# Mutating a minibinder against a YukD-family protein

The target, a Bacillota type VII secretion protein of the YukD family (possibly one domain of it): MDERVLVEVYVPAAGKYLEILLPVQAQLRSLHIYVAQLLEQTWGLKENSLADCCWYLEQQDILPNFQLTVQEAGIRNGERIVLL

The starting 82-residue minibinder: NAAGENYLPNARFDSREERVEYLAKLSDEDWELKWERLRRAMRRHGVEGRMTEEQFEEYKRVSREKNERERRDFEEERRRRQ

Folding the sequences together gives this model.
């Protein structure tokens, strides 16, 4: 139930990445709120600067529907996610 | 997909070798097509302005470097098993 995957999140605007654990049953929309705030705080970015980004799954070459869960989007350990 | 395939032939994550081999076969032209598809997707989603041209070029460099490093690690692992 609390299964998680380790992903790499890259933000081109910041030129930085961070590895993050994502629960497989969480919806991408909910996770984005958390991930964006985490990265903003960690890197000292302006509040909400990442709020309206979408996700690009580099290895799958898709921009997934945010209503999908991590599992439904096929996101697995080692996924590289780019915030655009 | 009821056939056990999820989204793309290379999305079979149980086979790291298949993904590495697929990416290793991409020509420079194939990579440019991939980046053009990304630009189209960014325009479609209204996020084309999220990267300057300089940032996009840097992203392309970082992406290929990471894929090449993964390829080398895979080749090294295969050599050790032989």

The site spans target strands bearing Glu8, Tyr10, Tyr56, Arg80, Val82 and Leu84, along with neighboring loops, including the stretch from Glu58 to Asp61. The binder meets it mainly with its second and third helices and the loop between them. All structures and binding outcomes here are computed, and none is measured. Each design is compared with the incumbent, the best design up to that point.

## Arg50→Leu and Glu70→Leu

This design scores far below the starting binder. The binder's Arg50 hydrogen-bonds to the backbone of target Asp52 and rests against target Leu84, while its Glu70 forms a salt bridge with target Arg80. Leucine can make neither polar interaction, and no reliable pose emerges. Either mutation could be responsible.

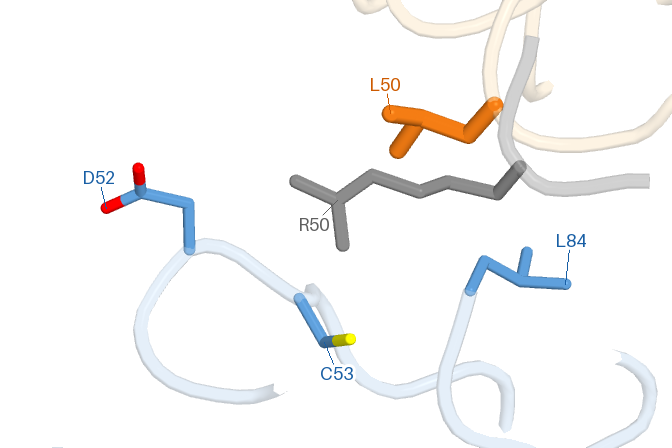
Arg50→Leu near target Asp52, Cys53 and Leu84, with the old side chain gray, the new one orange and target residues blue. Here and below, any dashes link polar atoms that lie close in one sampled model; the discussion ignores those that don't recur across predictions.

## Ala11→Val and Arg37→Lys

Predicted binding is much stronger, and this design becomes the incumbent. Binder Ala11 has no steady contact, but Val11 lies against target Gln59 and forms a backbone-to-backbone hydrogen bond with it. Nearby, binder Asn10 engages target Gln60 and binder Phe13 meets Gln59. In helix 2, Lys37 still touches target Asp61 but loses arginine's salt bridge. The newly attached loop is a plausible source of the gain, though neither mutation is tested alone.

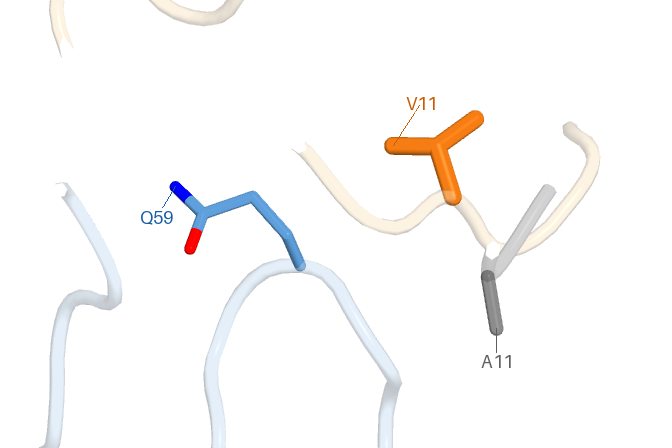
Ala11→Val beside target Gln59.

## Lys34→Met

The predicted effect is positive, and Met34 is carried forward. In the incumbent, this helix 2 lysine only grazes target Glu58 and Gln59, and methionine only grazes Gln59, so local contacts do not explain the gain. It may arise elsewhere: binder Ser15 gains a backbone hydrogen bond with target Asn77, Leu38 reaches target Leu84, and Ser63 bonds to target Tyr17, although some other packing is lost.

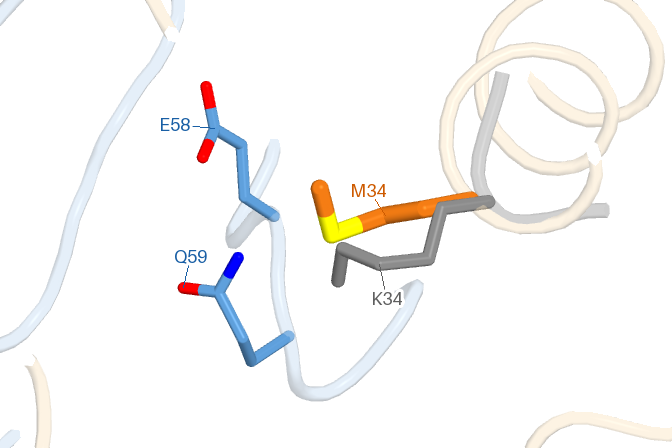
Lys34→Met with target Glu58 and Gln59.

## Phe13→Asn and Arg50→Ile

The pair comes out far behind in the prediction, with no dependable placement on the target. Asparagine removes the binder ring that lies against target Gln59. Isoleucine cannot replace the hydrogen bond that binder Arg50 now makes to the backbone of target Leu84. Both loop changes could contribute.

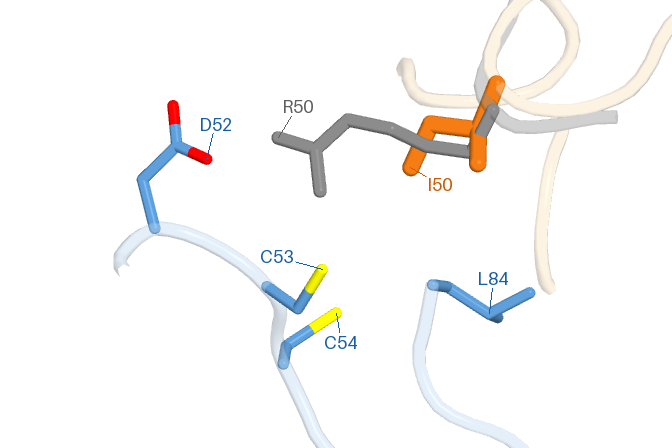
Arg50→Ile, with the variant laid onto the earlier design's pose, near target Asp52, Cys53, Cys54 and Leu84.

## Val11→Pro and Arg19→Phe

These mutations are expected to reduce affinity sharply. Proline has no backbone NH and restricts loop shape, which may explain why binder residue 11 loses its hydrogen bond with target Gln59. In helix 1, Phe19 settles against Gln59, giving up arginine's salt bridge with target Glu8 and its bond to the Gly78 backbone. Binder Arg16 picks up Glu8, evidently without making up the difference.

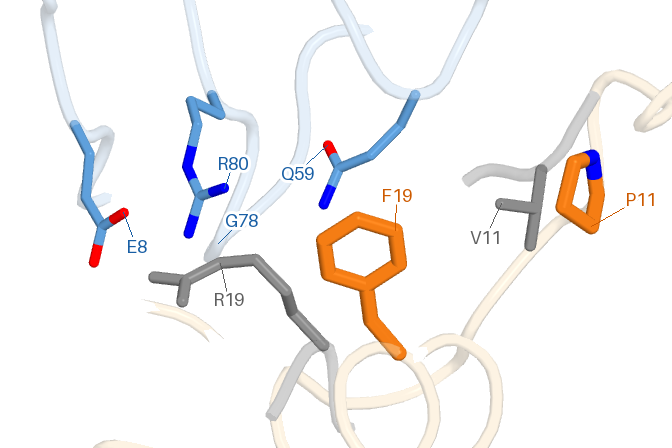
Arg19→Phe and Val11→Pro with target Glu8, Gln59, Gly78 and Arg80.

## Ser15→Thr and Leu38→Ile

The design scores well below the incumbent. Binder Thr15 loses serine's backbone bond with target Asn77. In helix 2, Leu38 sits against target Tyr56 and Leu84, whereas Ile38 touches target Glu58 instead. Binder Val11 also lets go of target Gln59. Both new side chains branch close to the backbone, which could disturb the fit at either position.

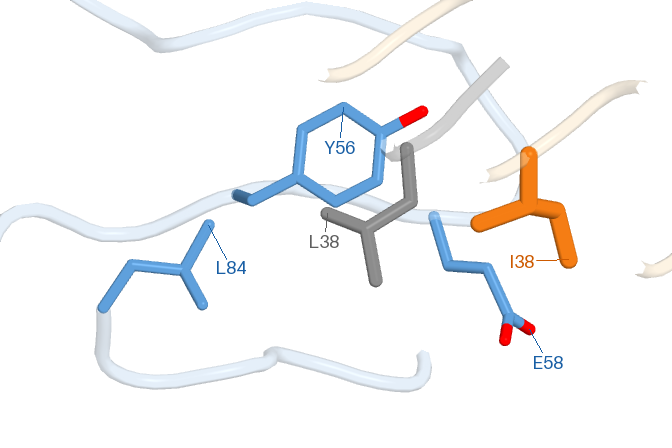
Leu38→Ile with target Tyr56, Glu58 and Leu84.

## Arg50→Leu

On its own, this mutation makes predicted binding far weaker and leaves the pose uncertain. Leucine might seem a natural partner for target Leu84, but binder Arg50 both lies along that residue and hydrogen-bonds to its backbone. The inference is that this loop position needs reach and a polar tip as well as nonpolar surface.

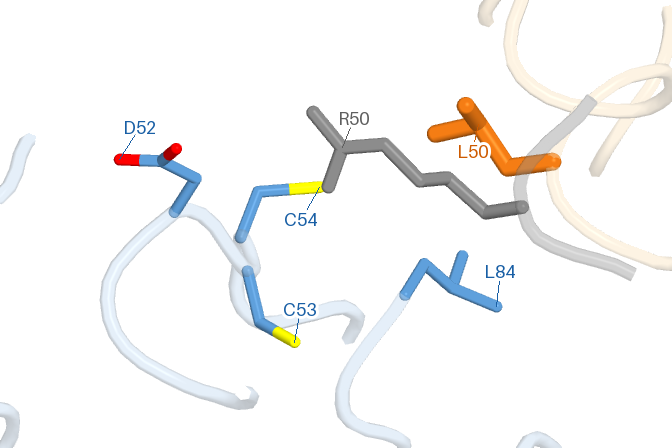
Arg50→Leu near target Asp52, Cys53, Cys54 and Leu84.

## Glu58→Leu and Glu70→Gly

The predicted effect is strongly negative. The binder's Glu58 only brushes target Tyr10, and its leucine replacement contacts target Gly15. Binder Glu70 now sits near the like charges of target Glu8 and Glu19, so removing it looks attractive. However, glycine tends to destabilize helices, and binder Asn10 and Val11 lose their hydrogen bonds to the target. Any electrostatic relief seems to be outweighed.

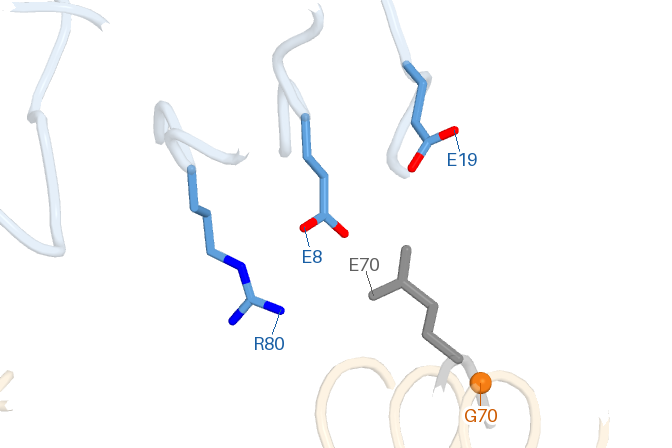
Glu70→Gly near target Glu8, Glu19 and Arg80.

## Phe13→Leu and Glu70→Val

This combination falls far behind in the prediction. Binder Leu13 does not keep phenylalanine's contact with target Gln59, and Val70, a modest helix former, finds no steady partner. The pose shifts, and the hydrogen bonds of binder Asn10 and Val11 disappear again. Losing the ring may loosen that loop, but the mutation at 70 prevents a clean attribution.

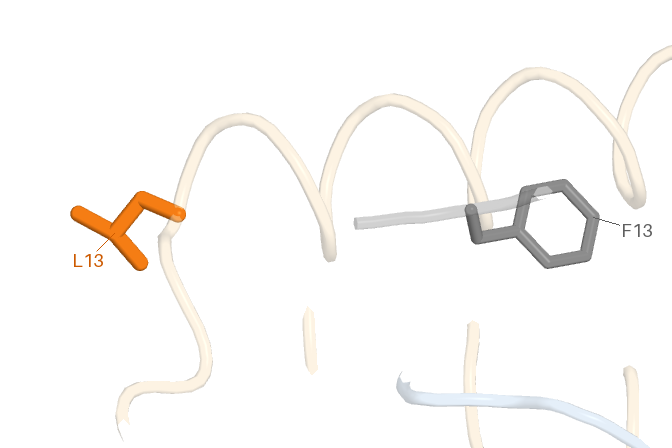
Phe13→Leu, with the old binder laid onto the new pose and no target residue close enough to be drawn.

## Leu23→Asn

Predicted binding is essentially unchanged, and the incumbent stays. This helix 1 position trades packing against target Arg80 for a hydrogen bond with target Gln59. Binder Arg16 gains a salt bridge with target Glu8, while Asn10 and Ser15 lose their bonds to the target backbone. The exchanges appear to cancel.

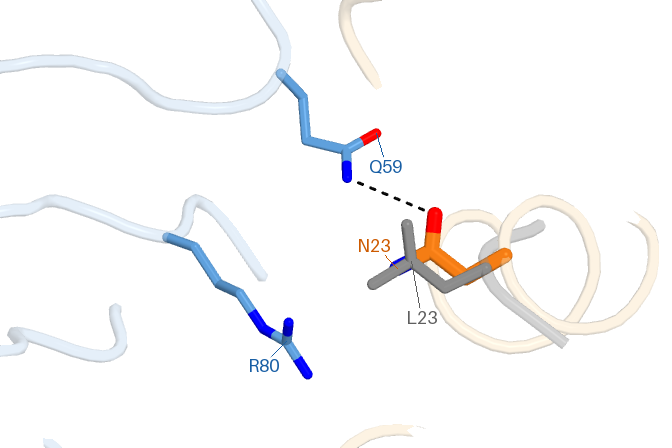
Leu23→Asn with target Gln59 and Arg80.

## Leu38→Lys and Met51→Arg

The design scores far below the incumbent and cannot be placed with confidence. Binder Leu38 covers target Tyr56 and Leu84, and loop residue Met51 rests on target Pro12. Both mutations bring charge to these largely nonpolar contacts, where shedding water would probably be costly.

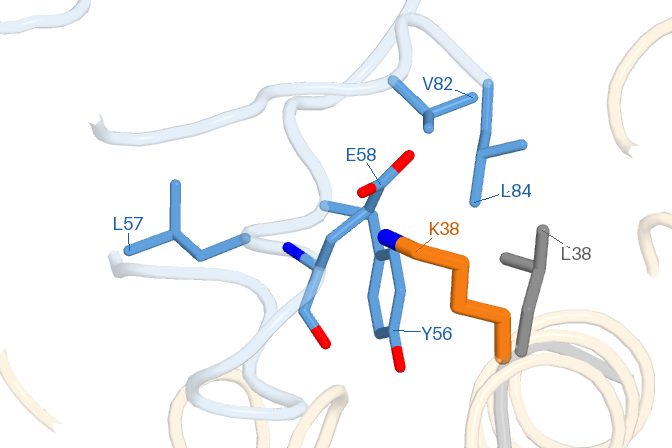
Leu38→Lys, with the variant laid onto the earlier design's pose, near target Tyr56, Leu57, Glu58, Val82 and Leu84.

## Tyr59→Leu

This single mutation is expected to reduce affinity greatly. From helix 3, binder Tyr59 lies against target Tyr10, Glu58 and Val82 and hydrogen-bonds to Glu58. Leucine keeps the hydrophobic character but lacks the flat ring and hydroxyl, and no trustworthy pose remains. That suggests tyrosine is an anchor.

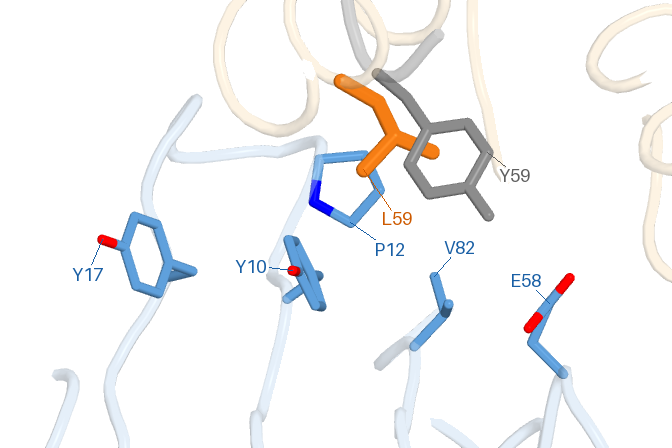
Tyr59→Leu among target Tyr10, Pro12, Tyr17, Glu58 and Val82.

## His45→Asn and Tyr59→Pro

Predicted binding is far weaker, again without a settled pose. Asparagine offers less surface than binder His45, which touches target Leu63 from helix 2. Proline removes the tyrosine side chain and probably distorts helix 3. Since replacing Tyr59 alone can be this damaging, little can be concluded about His45.

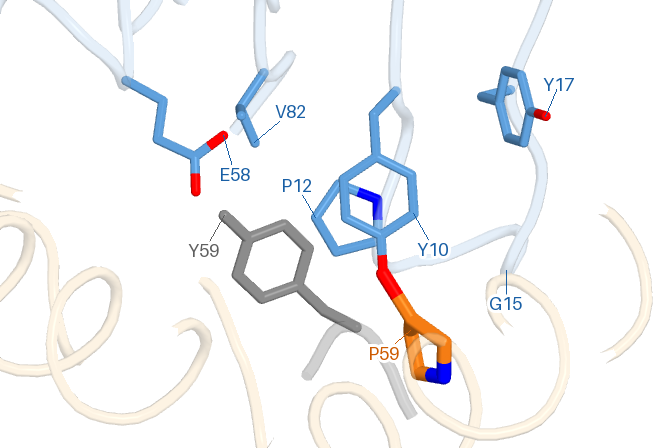
Tyr59→Pro near target Tyr10, Pro12, Gly15, Tyr17, Glu58 and Val82.

## Leu38→Ile

Without the accompanying Ser15 mutation, isoleucine still comes out far behind in the prediction. Binder residue 38 again leaves target Tyr56 and Leu84 for Glu58. Binder Met42 moves onto Tyr56, but Asn10 and Val11 lose their hydrogen bonds to the target. Leucine and isoleucine are isomers, so shape appears to matter here as well as hydrophobicity.

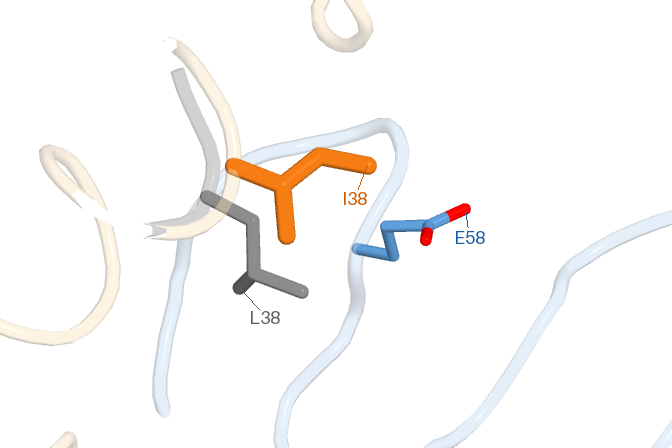
Leu38→Ile beside target Glu58, with the old binder laid onto the new pose.

## Leu23→Tyr and Arg50→Lys

The predicted effect is negative. Binder Tyr23 makes only glancing contact with target Gln59 and Arg80. Lys50 keeps the positive charge and the packing against target Leu84, but loses the backbone hydrogen bond. The setback is smaller than with leucine or isoleucine at 50, consistent with lysine being a partial substitute, though Tyr23 clouds the comparison.

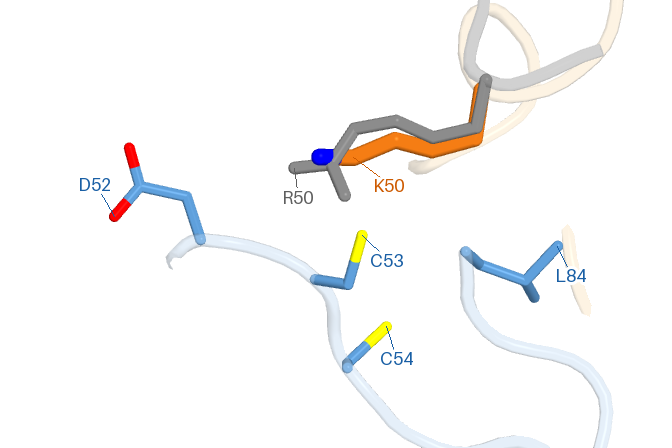
Arg50→Lys near target Asp52, Cys53, Cys54 and Leu84.

## Lys37→Arg and Val47→Leu

This pair is expected to enhance affinity, and the design becomes the incumbent. Restored to arginine, binder residue 37 stays against target Asp61 and adds a hydrogen bond to the Glu58 backbone. Loop residue Leu47 keeps valine's contact with target Leu84 using a larger side chain. Either could help, despite the loss of binder Arg44's salt bridge with Asp61 and Ser63's bond to target Tyr17.

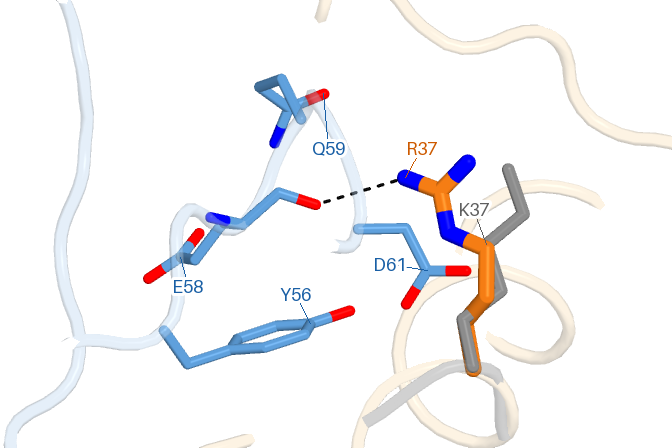
Lys37→Arg with target Tyr56, Glu58, Gln59 and Asp61.

## Arg12→Asp and Tyr59→His

The design scores far below the new incumbent, and its pose is unresolved. Binder Arg12 sits near the like charge of target Arg76, so aspartate looks complementary, but arginine also touches that residue and bonds to target Gln60. Histidine keeps a ring at binder position 59, though a smaller, more polar one with less reach. The separate effects are unknown.

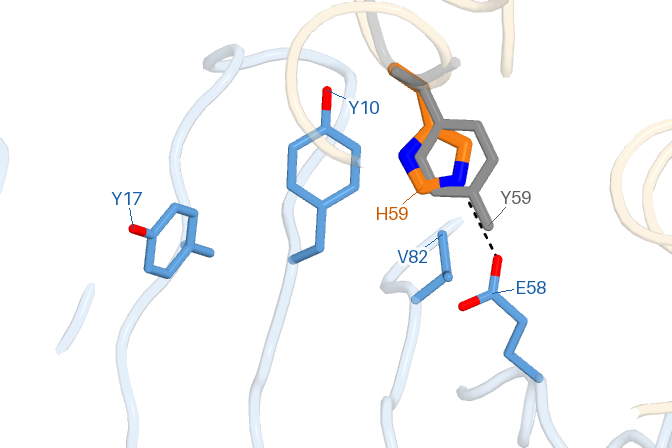
Tyr59→His near target Tyr10, Tyr17, Glu58 and Val82.

## Tyr59→Met

Predicted binding is much weaker. Binder Met59 does fit against target Tyr10, Pro12 and Val82, but the hydrogen bonds with Tyr10 and Glu58 vanish, as does binder Arg37's bond to the Glu58 backbone. Nonpolar packing alone apparently cannot replace tyrosine.

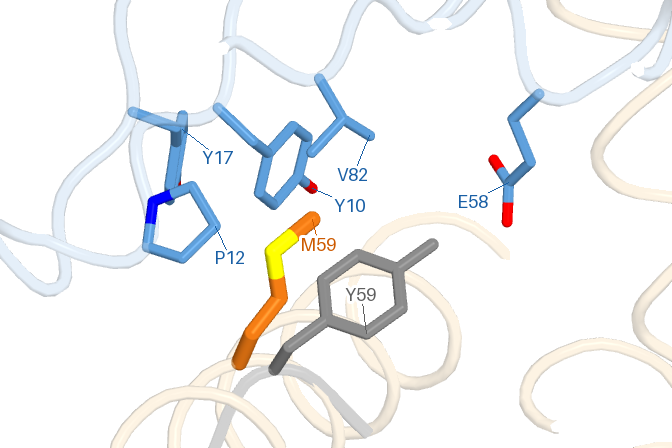
Tyr59→Met among target Tyr10, Pro12, Tyr17, Glu58 and Val82.

## The resulting design

The best design overall carries Ala11→Val, Lys34→Met and Val47→Leu, with Arg37 back as it began. It scores far above the starting binder, and its modelled interface is confident.

Its sequence: NAAGENYLPNVRFDSREERVEYLAKLSDEDWELMWERLRRAMRRHGLEGRMTEEQFEEYKRVSREKNERERRDFEEERRRRQ

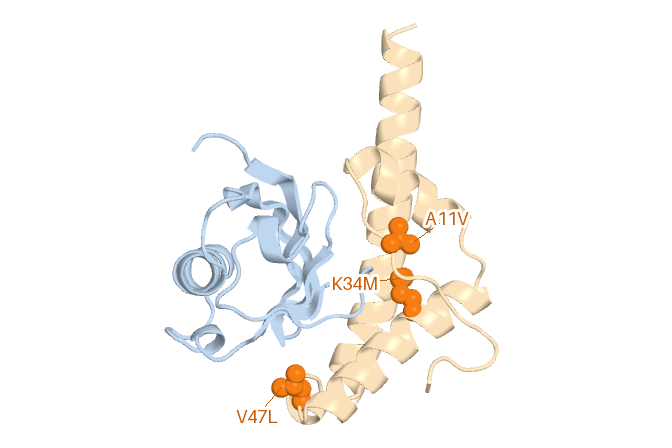
The final complex, with the target pale blue, the binder pale orange and side chains that differ from the start as orange spheres.

## What this target wants from a binder

The predictions favor a nonpolar center held by well-placed hydrogen bonds. The clearest preferences, each supported by a single mutation, are at binder positions 59, 38 and 50. Position 59 favors tyrosine, covering target Tyr10 and Val82 while bonding to Glu58. Position 38 favors leucine against target Tyr56 and Leu84. Position 50 favors arginine, long enough to lie along Leu84 and bond to its backbone.

Around these, the best design keeps nonpolar binder residues Met42 and Leu47 on target Leu84, and Met51 on target Pro12. Binder residues 10 to 13, including Val11 and Phe13, hold target Gln59 and Gln60, and Arg37 reaches the target's Glu58 backbone. Evidence for these side chains is less direct, coming from contacts or paired mutations. Met34 is favored over lysine for unclear reasons, and position 23 tolerates asparagine.

The predictions argue against replacing Tyr59 or Arg50 with purely nonpolar side chains, and against even the conservative isoleucine at 38. More tentatively, they disfavor charge at 38 and 51, and proline at 11. Nearby like charges are not automatically worth removing: every design that replaces binder Arg12, Arg19 or Glu70 scores far lower, though each also carries another mutation.